The target is a HigA family addiction module antidote protein from Pseudomonadota, with the sequence: MLPTLHAQLKQRLQTAAQPWRQPVGVPHRAPVHPGRFLERQFLKPLGLTQGQAARLLGVSRRRLNEIVVGRRSLTPDTALRCAMAFGLDAGFWMALQSRWDSFQAWKAWRAVSTDGTPSAADLTRALARSSAH

The starting design is a 94-residue minibinder: MKNYTFEELKEEYLKYIKIIKGEVTDESEELADELIKALQNRDKETFLFYVNETIDVLGARPIAEILQLLSQAYPPPFFFPLGFEVVEILEERS

In silico complex, binder last:
Amino acid sequence: MLPTLHAQLKQRLQTAAQPWRQPVGVPHRAPVHPGRFLERQFLKPLGLTQGQAARLLGVSRRRLNEIVVGRRSLTPDTALRCAMAFGLDAGFWMALQSRWDSFQAWKAWRAVSTDGTPSAADLTRALARSSAH
Amino acid sequence: MKNYTFEELKEEYLKYIKIIKGEVTDESEELADELIKALQNRDKETFLFYVNETIDVLGARPIAEILQLLSQAYPPPFFFPLGFEVVEILEERS
Repeated sequence: MLPTLHAQLKQRLQTAAQPWRQPVGVPHRAPVHPGRFLERQFLKPLGLTQGQAARLLGVSRRRLNEIVVGRRSLTPDTALRCAMAFGLDAGFWMALQSRWDSFQAWKAWRAVSTDGTPSAADLTRALARSSAH
Repeated sequence: MKNYTFEELKEEYLKYIKIIKGEVTDESEELADELIKALQNRDKETFLFYVNETIDVLGARPIAEILQLLSQAYPPPFFFPLGFEVVEILEERS
């Protein structure tokens, strides 16, 4: 007997309340932010001030400072600029940011869950509140 | 650009070492050989051992070039996990 469309929808909603396990590839501890990696492994060893590095990358000093201190994402555009200026695969620069973002997102999902174990229902409620802004 | 042989990758790495250190010592060349051999063998544990040895002998600057070698030698499923471990080593040791 095939369930009705209504019964199938109800089953999916019940499944949405089930806890999710941490996805493969999301770090279990805070990874290095790409801005910290940039500063410590490129800017400081090369003797570049943030002003000089901002000029080399073609970004504002303020934008670079916010990236270096971890308050701003290293965007794909900035990743390409870093690859051109310092080498290293542009995709790897993007992957460092992706690891950071996935860790922060999972951490935020845990913070809005009932017991630190996220579910689709918890995330739906959190997204509804976030969209109100 | 990405079709380097392992000998070509070693040559590019050693050019960088000469630029930052002024010379390529026998020890530096031996470490390069071991890093490249570990990559050829897909031996992650041995590779990371020689990353640490390179930092002990030459400092952290060569490791950024090693990451570039990885990105040129391997597709993302192999390179990214190994690259992430190298980044963590650099953070711990910097």

The site is largely helical. The target's Val32, Phe37, Phe92, Ala95 and Leu96 form a nonpolar surface, bordered by Arg36, Arg40, Gln41, Arg99 and a loop running from Gly87 to Asp89. The binder meets it mainly with its fourth and fifth helices. All structures here, and all verdicts on whether a substitution helps, harms or preserves binding, are computational predictions rather than measurements. Each variant makes one substitution in the best binder so far, called the parent sequence.

The first variant changes phenylalanine 84 to aspartate in the fifth helix, where the ring lies against the target's Phe92, Ala95, Leu96 and Arg99. The calculation strongly disfavors it and finds no reliable bound arrangement. Burying a carboxylate on this mostly nonpolar patch probably costs more than the nearby arginine could repay.

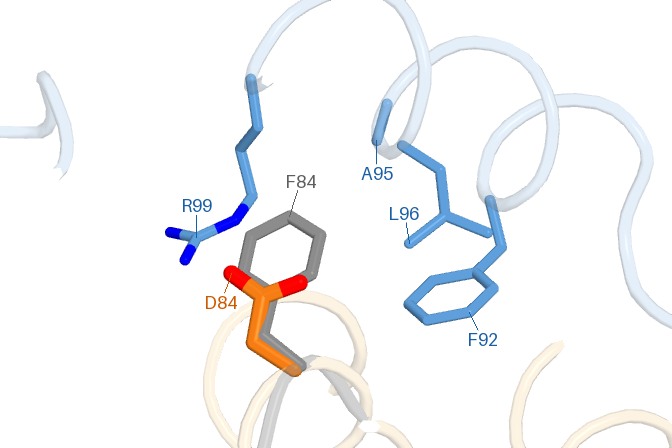
Phenylalanine 84 (gray) to aspartate (orange), overlaid on the parent's pose, with the target's Phe92, Ala95, Leu96 and Arg99 in blue. Each close-up shows one of several predicted models, with close polar atoms joined by dashes; some don't hold up in repeat predictions, and the text doesn't count them.

A turn along the helix, valine 87 to tryptophan enlarges a side chain nestled among the target's Val32, Phe37, Phe92 and Leu96. This is a far poorer predicted binder. It cannot be placed on the target with confidence, which suggests that the space is too tight for an indole ring.

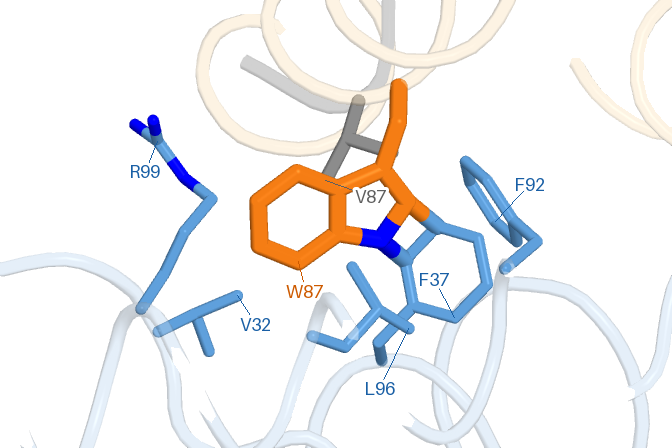
Valine 87 to tryptophan, among the target's Val32, Phe37, Phe92 and Leu96.

In the fourth helix, glutamine 68 to lysine replaces a residue that rests on the target's Leu88. The calculation favors this variant, and it becomes the parent sequence. The lysine lies against the target's Gly87, and the binder's Ser94 gains a hydrogen bond to the target's Gln41. Meanwhile, the binder's Val87 and Glu91 lose touch with the target's Val32 and Arg36, respectively. A flexible, positive side chain may suit the target loop's backbone oxygens, though these mixed changes leave the cause uncertain.

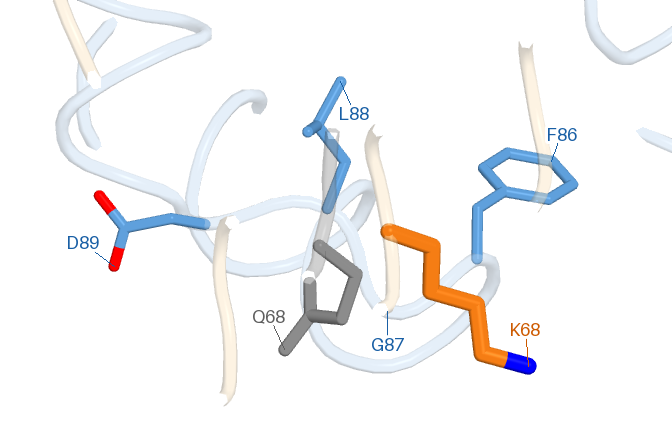
Glutamine 68 to lysine, beside the target's Phe86, Gly87, Leu88 and Asp89.

Glycine 83 to valine adds a side chain where the fifth helix only grazes the target's Phe92. Predicted binding falls sharply, and no dependable complex emerges. The glycine probably leaves room for the target's ring, which a branched side chain would crowd.

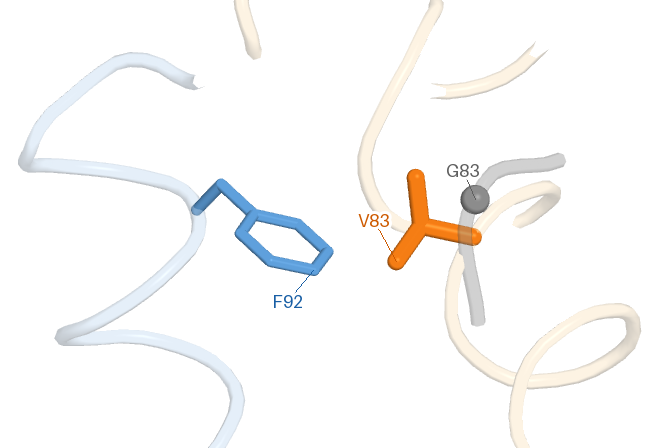
Glycine 83 to valine, next to the target's Phe92.

Phenylalanine 84 to valine puts a smaller nonpolar group in place of the ring that covers the target's Phe92, Ala95, Leu96 and Arg99. The variant is disfavored. Valine still reaches the target's Phe92 and Arg99 but misses Ala95 and Leu96, and the binder's Ser94 loses its bond to the target's Gln41. Nonpolar character seems enough to keep the modelled complex together, while covering the patch takes more bulk.

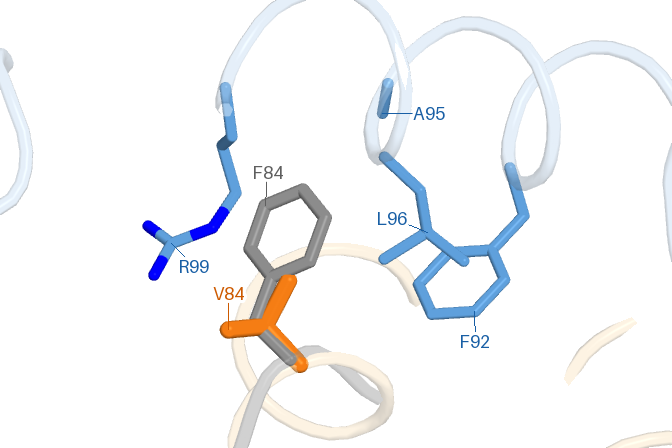
Phenylalanine 84 to valine, facing the target's Phe92, Ala95, Leu96 and Arg99.

Near the end of the fifth helix, glutamate 91 to valine removes a side chain that touches the target's Val32 and forms a salt bridge with its Arg40. The calculation is about indifferent, so the parent sequence stays. Valine contacts the target's Val32, Arg36 and Phe37, and its backbone forms a hydrogen bond with the target's Arg40. Elsewhere, the binder's Leu67 and Val87 gain contacts while its Ser71, Phe80 and Ser94 give some up. Added nonpolar packing may offset the lost charge pair.

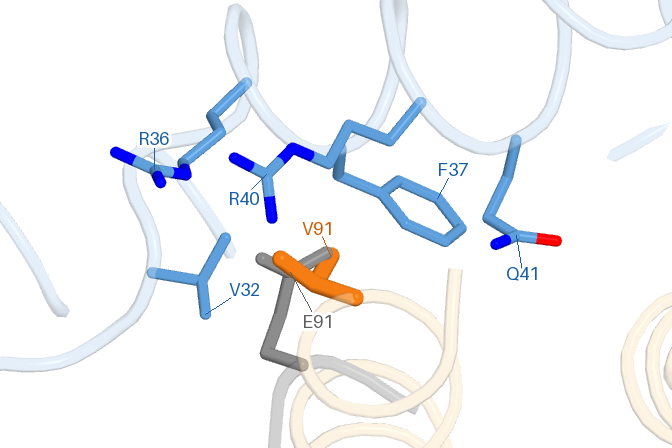
Glutamate 91 to valine, with the target's Val32, Arg36, Phe37 and Arg40.

Toward the other end of that helix, phenylalanine 80 to valine trims a residue that spreads over the target's Gly91, Phe92 and Ala95. The result is a poorer predicted binder. Valine only brushes the target's Phe92 and Ala95. The binder's Ala64 now meets the target's Phe42, but its Ser94 lets go of the target's Gln41. Because glycine and alanine protrude so little from the target, the binder probably has to supply the reach here.

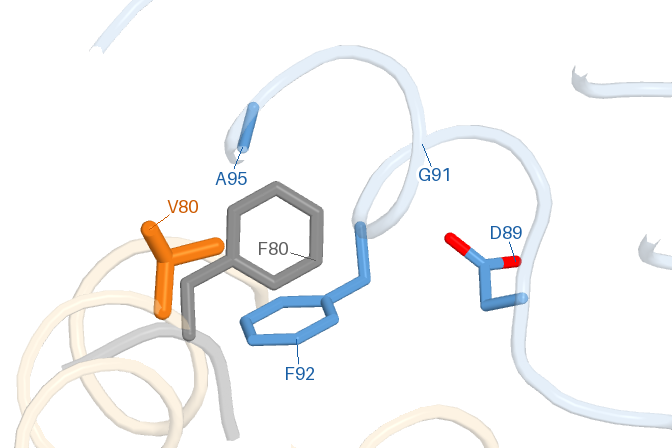
Phenylalanine 80 to valine, over the target's Gly91, Phe92 and Ala95.

Serine 71 to threonine adds a methyl group in the fourth helix, where the serine touches the target's Asp89 and hydrogen bonds to its backbone. The calculation disfavors the substitution. Threonine keeps the contact without the hydrogen bond, and the bond from the binder's Ser94 to the target's Gln41 also goes. The extra branch may turn the hydroxyl away from its partner, since hydrogen bonds depend on direction as well as distance.

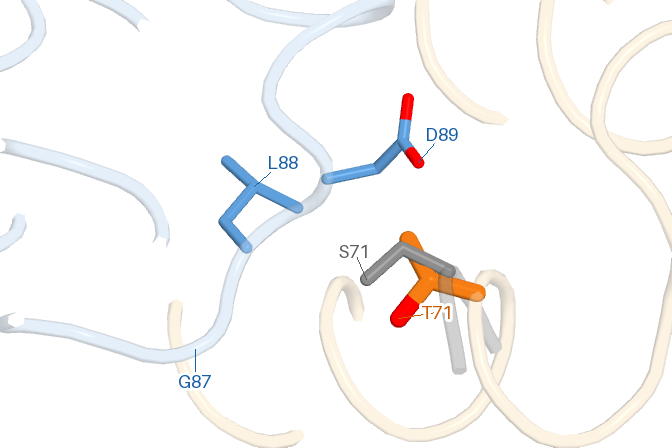
Serine 71 to threonine, alongside the target's Gly87, Leu88 and Asp89.

Phenylalanine 84 to arginine offers a long, charged side chain where the ring meets the target's Phe92, Ala95, Leu96 and Arg99. It is heavily disfavored, with no convincing placement on the target. A positive charge would likely be both partly buried and repelled by the target's Arg99. Taken with aspartate and valine, this suggests that the position needs size and nonpolar character together.

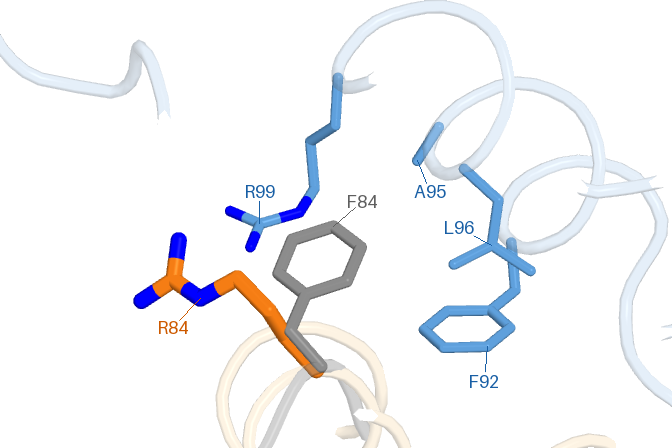
Phenylalanine 84 to arginine, superimposed on the parent's pose, with the target's Phe92, Ala95, Leu96 and Arg99.

At the binder's C terminus, serine 94 to tyrosine alters the residue that hydrogen bonds to the target's Gln41. This variant is a poorer predicted binder. Tyrosine makes only glancing contact with the target's Arg40 and Gln41, probably because its hydroxyl sits too far from the backbone to take over the serine's bond.

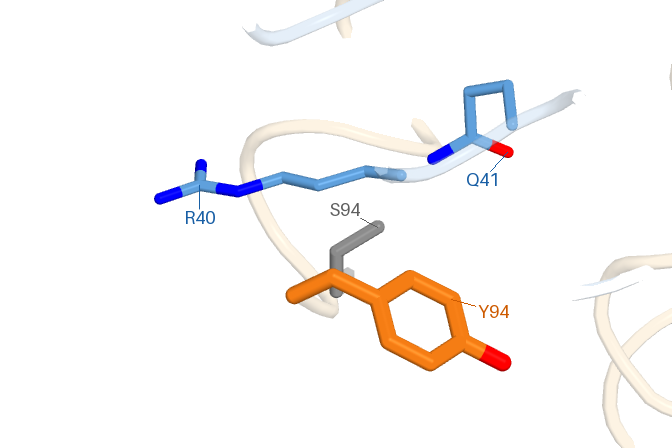
Serine 94 to tyrosine, near the target's Arg40 and Gln41.

Alanine 64 to valine enlarges a fourth-helix residue that has no consistent contact with the target. The substitution is favored and joins Lys68 in the parent sequence. Valine settles against the target's Phe42. The binder's Lys68 also gains a hydrogen bond to the backbone of the target's Phe86, and its Glu91 regains the salt bridge to the target's Arg36. A little more nonpolar bulk appears to fill a gap and may steady the wider interface.

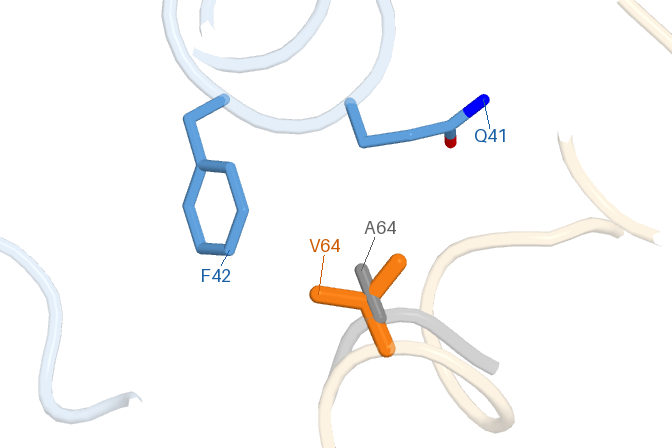
Alanine 64 to valine, beside the target's Gln41 and Phe42.

Glutamate 23 to lysine reverses a charge in a binder loop that makes no lasting contact with the target. Predicted binding is essentially unchanged, and the substitution is not kept. The lysine finds no target partner either, so the charge is presumably too distant to matter.

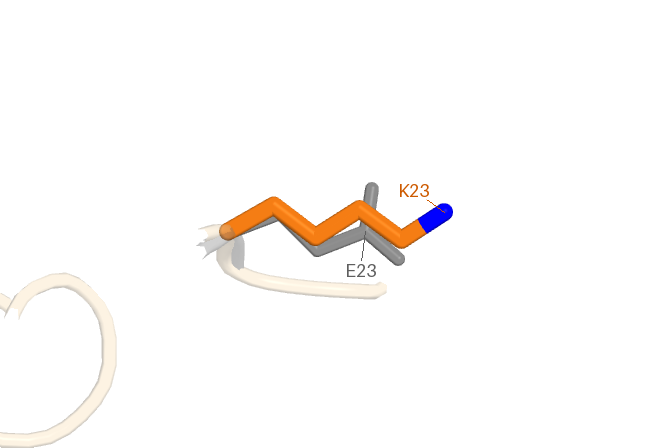
Glutamate 23 to lysine, with no target residue close enough to draw.

In the fifth helix, leucine 90 to aspartate replaces a side chain that leans on the target's Gln41. The calculation strongly disfavors this variant and yields no trustworthy complex. Aspartate is shorter, charged and less suited to helices, so it may undermine both the packing and the helix itself.

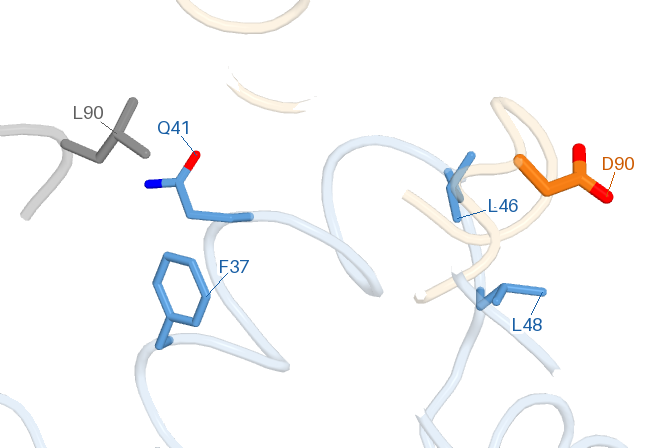
Leucine 90 to aspartate, overlaid on the parent's pose, with the target's Phe37, Gln41, Leu46 and Leu48.

Leucine 90 to glutamine puts a neutral, polar residue at the same contact with the target's Gln41. It too is a far poorer predicted binder, with no well-defined bound position. Glutamine is uncharged and sits comfortably in helices, so the likelier explanation for both results is the loss of leucine's nonpolar surface, whether that serves the interface or the binder's own fold.

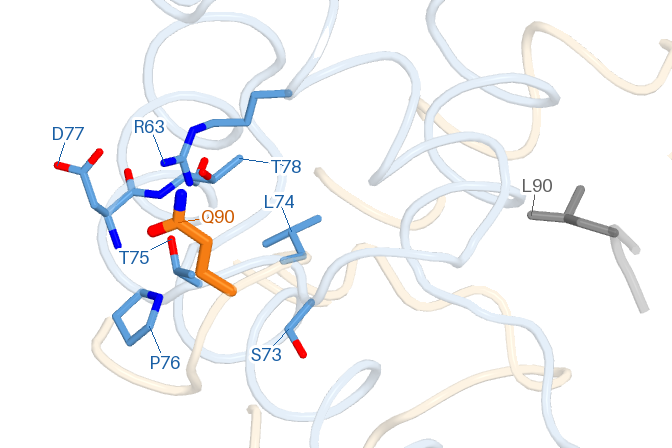
Leucine 90 to glutamine, laid onto the parent's pose, with the target's Arg63 and Ser73 through Thr78.

Valine 64 to tyrosine brings an aromatic ring to the position that touches the target's Phe42. The substitution is disfavored by a wide margin. Tyrosine leaves Phe42 to lie against the target's Gln41 and hydrogen bond with it, and the binder's Glu91 bonds to that glutamine too. The binder's Lys68, however, loses its hold on the target's Phe86 and Leu88. The ring seems too large for the gap that valine fills and may push the fourth helix away from the target's loop.

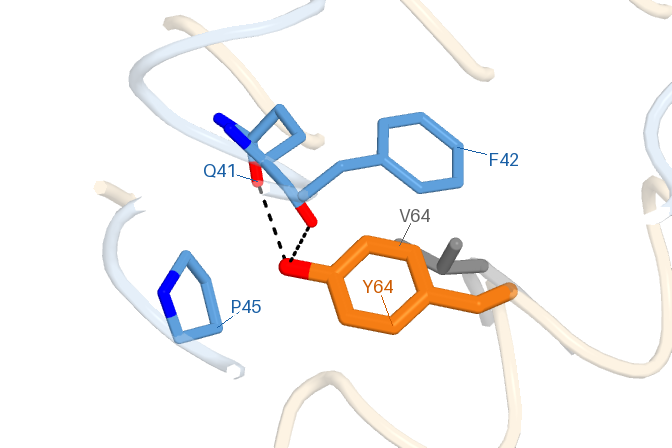
Valine 64 to tyrosine, with the target's Gln41, Phe42 and Pro45.

Valine 57 to isoleucine slightly lengthens a third-helix residue that does not regularly touch the target. The calculation rates the two about equally, and valine stays. Isoleucine is also clear of the interface, and the binder apparently accommodates the extra carbon.

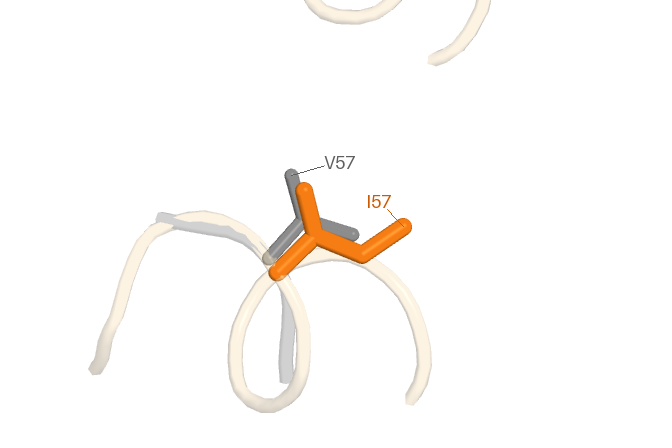
Valine 57 to isoleucine, with no target residue near enough to show.

Glutamate 91 to aspartate shortens the acidic side chain that now rests on the target's Val32 and Arg36 and forms salt bridges with its Arg36 and Arg40. This is a better predicted binder, and the substitution is kept. Aspartate has the same partners, so the contacts alone do not explain the gain. One reading that also fits the neutral valine variant is that a short side chain suits this spot, and aspartate offers that without giving up the charge.

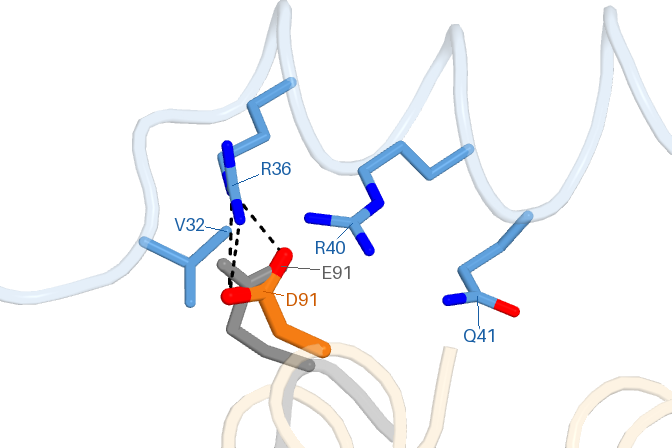
Glutamate 91 to aspartate, facing the target's Val32, Arg36, Arg40 and Gln41.

The best design overall combines alanine 64 to valine, glutamine 68 to lysine and glutamate 91 to aspartate. It is a far better predicted binder than the starting design, and its interface is modelled with confidence.

Its sequence is: MKNYTFEELKEEYLKYIKIIKGEVTDESEELADELIKALQNRDKETFLFYVNETIDVLGARPIVEILKLLSQAYPPPFFFPLGFEVVEILDERS

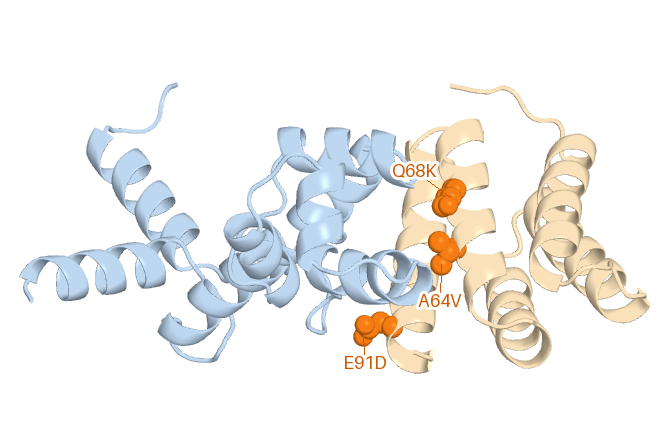
The whole final complex, with the target in pale blue, the binder in pale orange and the side chains that differ from the start as orange spheres.

Against this target, the predictions favor a closely fitted nonpolar face on the binder's fifth helix. Large rings at Phe80 and Phe84 cover the surface around the target's Phe92 and Ala95, while the binder's compact Val87 fits beside the target's Phe37 and Leu96. The binder's Gly83 appears to provide clearance, and its position 90 prefers leucine to the polar residues tried. On the fourth helix, a modest nonpolar side chain at position 64 reaches the target's Phe42.

Around that face, the predictions favor well-placed polar groups. The binder's Lys68 and Ser71 bond to the target's backbone at Phe86 and Asp89, its Asp91 pairs with the target's Arg36 and Arg40, and its small Ser94 bonds to the target's Arg40 and Gln41. In the binder, the calculations argue against charge at position 84, polarity at 90, shrinking the rings at 80 or 84, added bulk at 71, 83, 87 or 94, and a side chain as large as tyrosine at 64.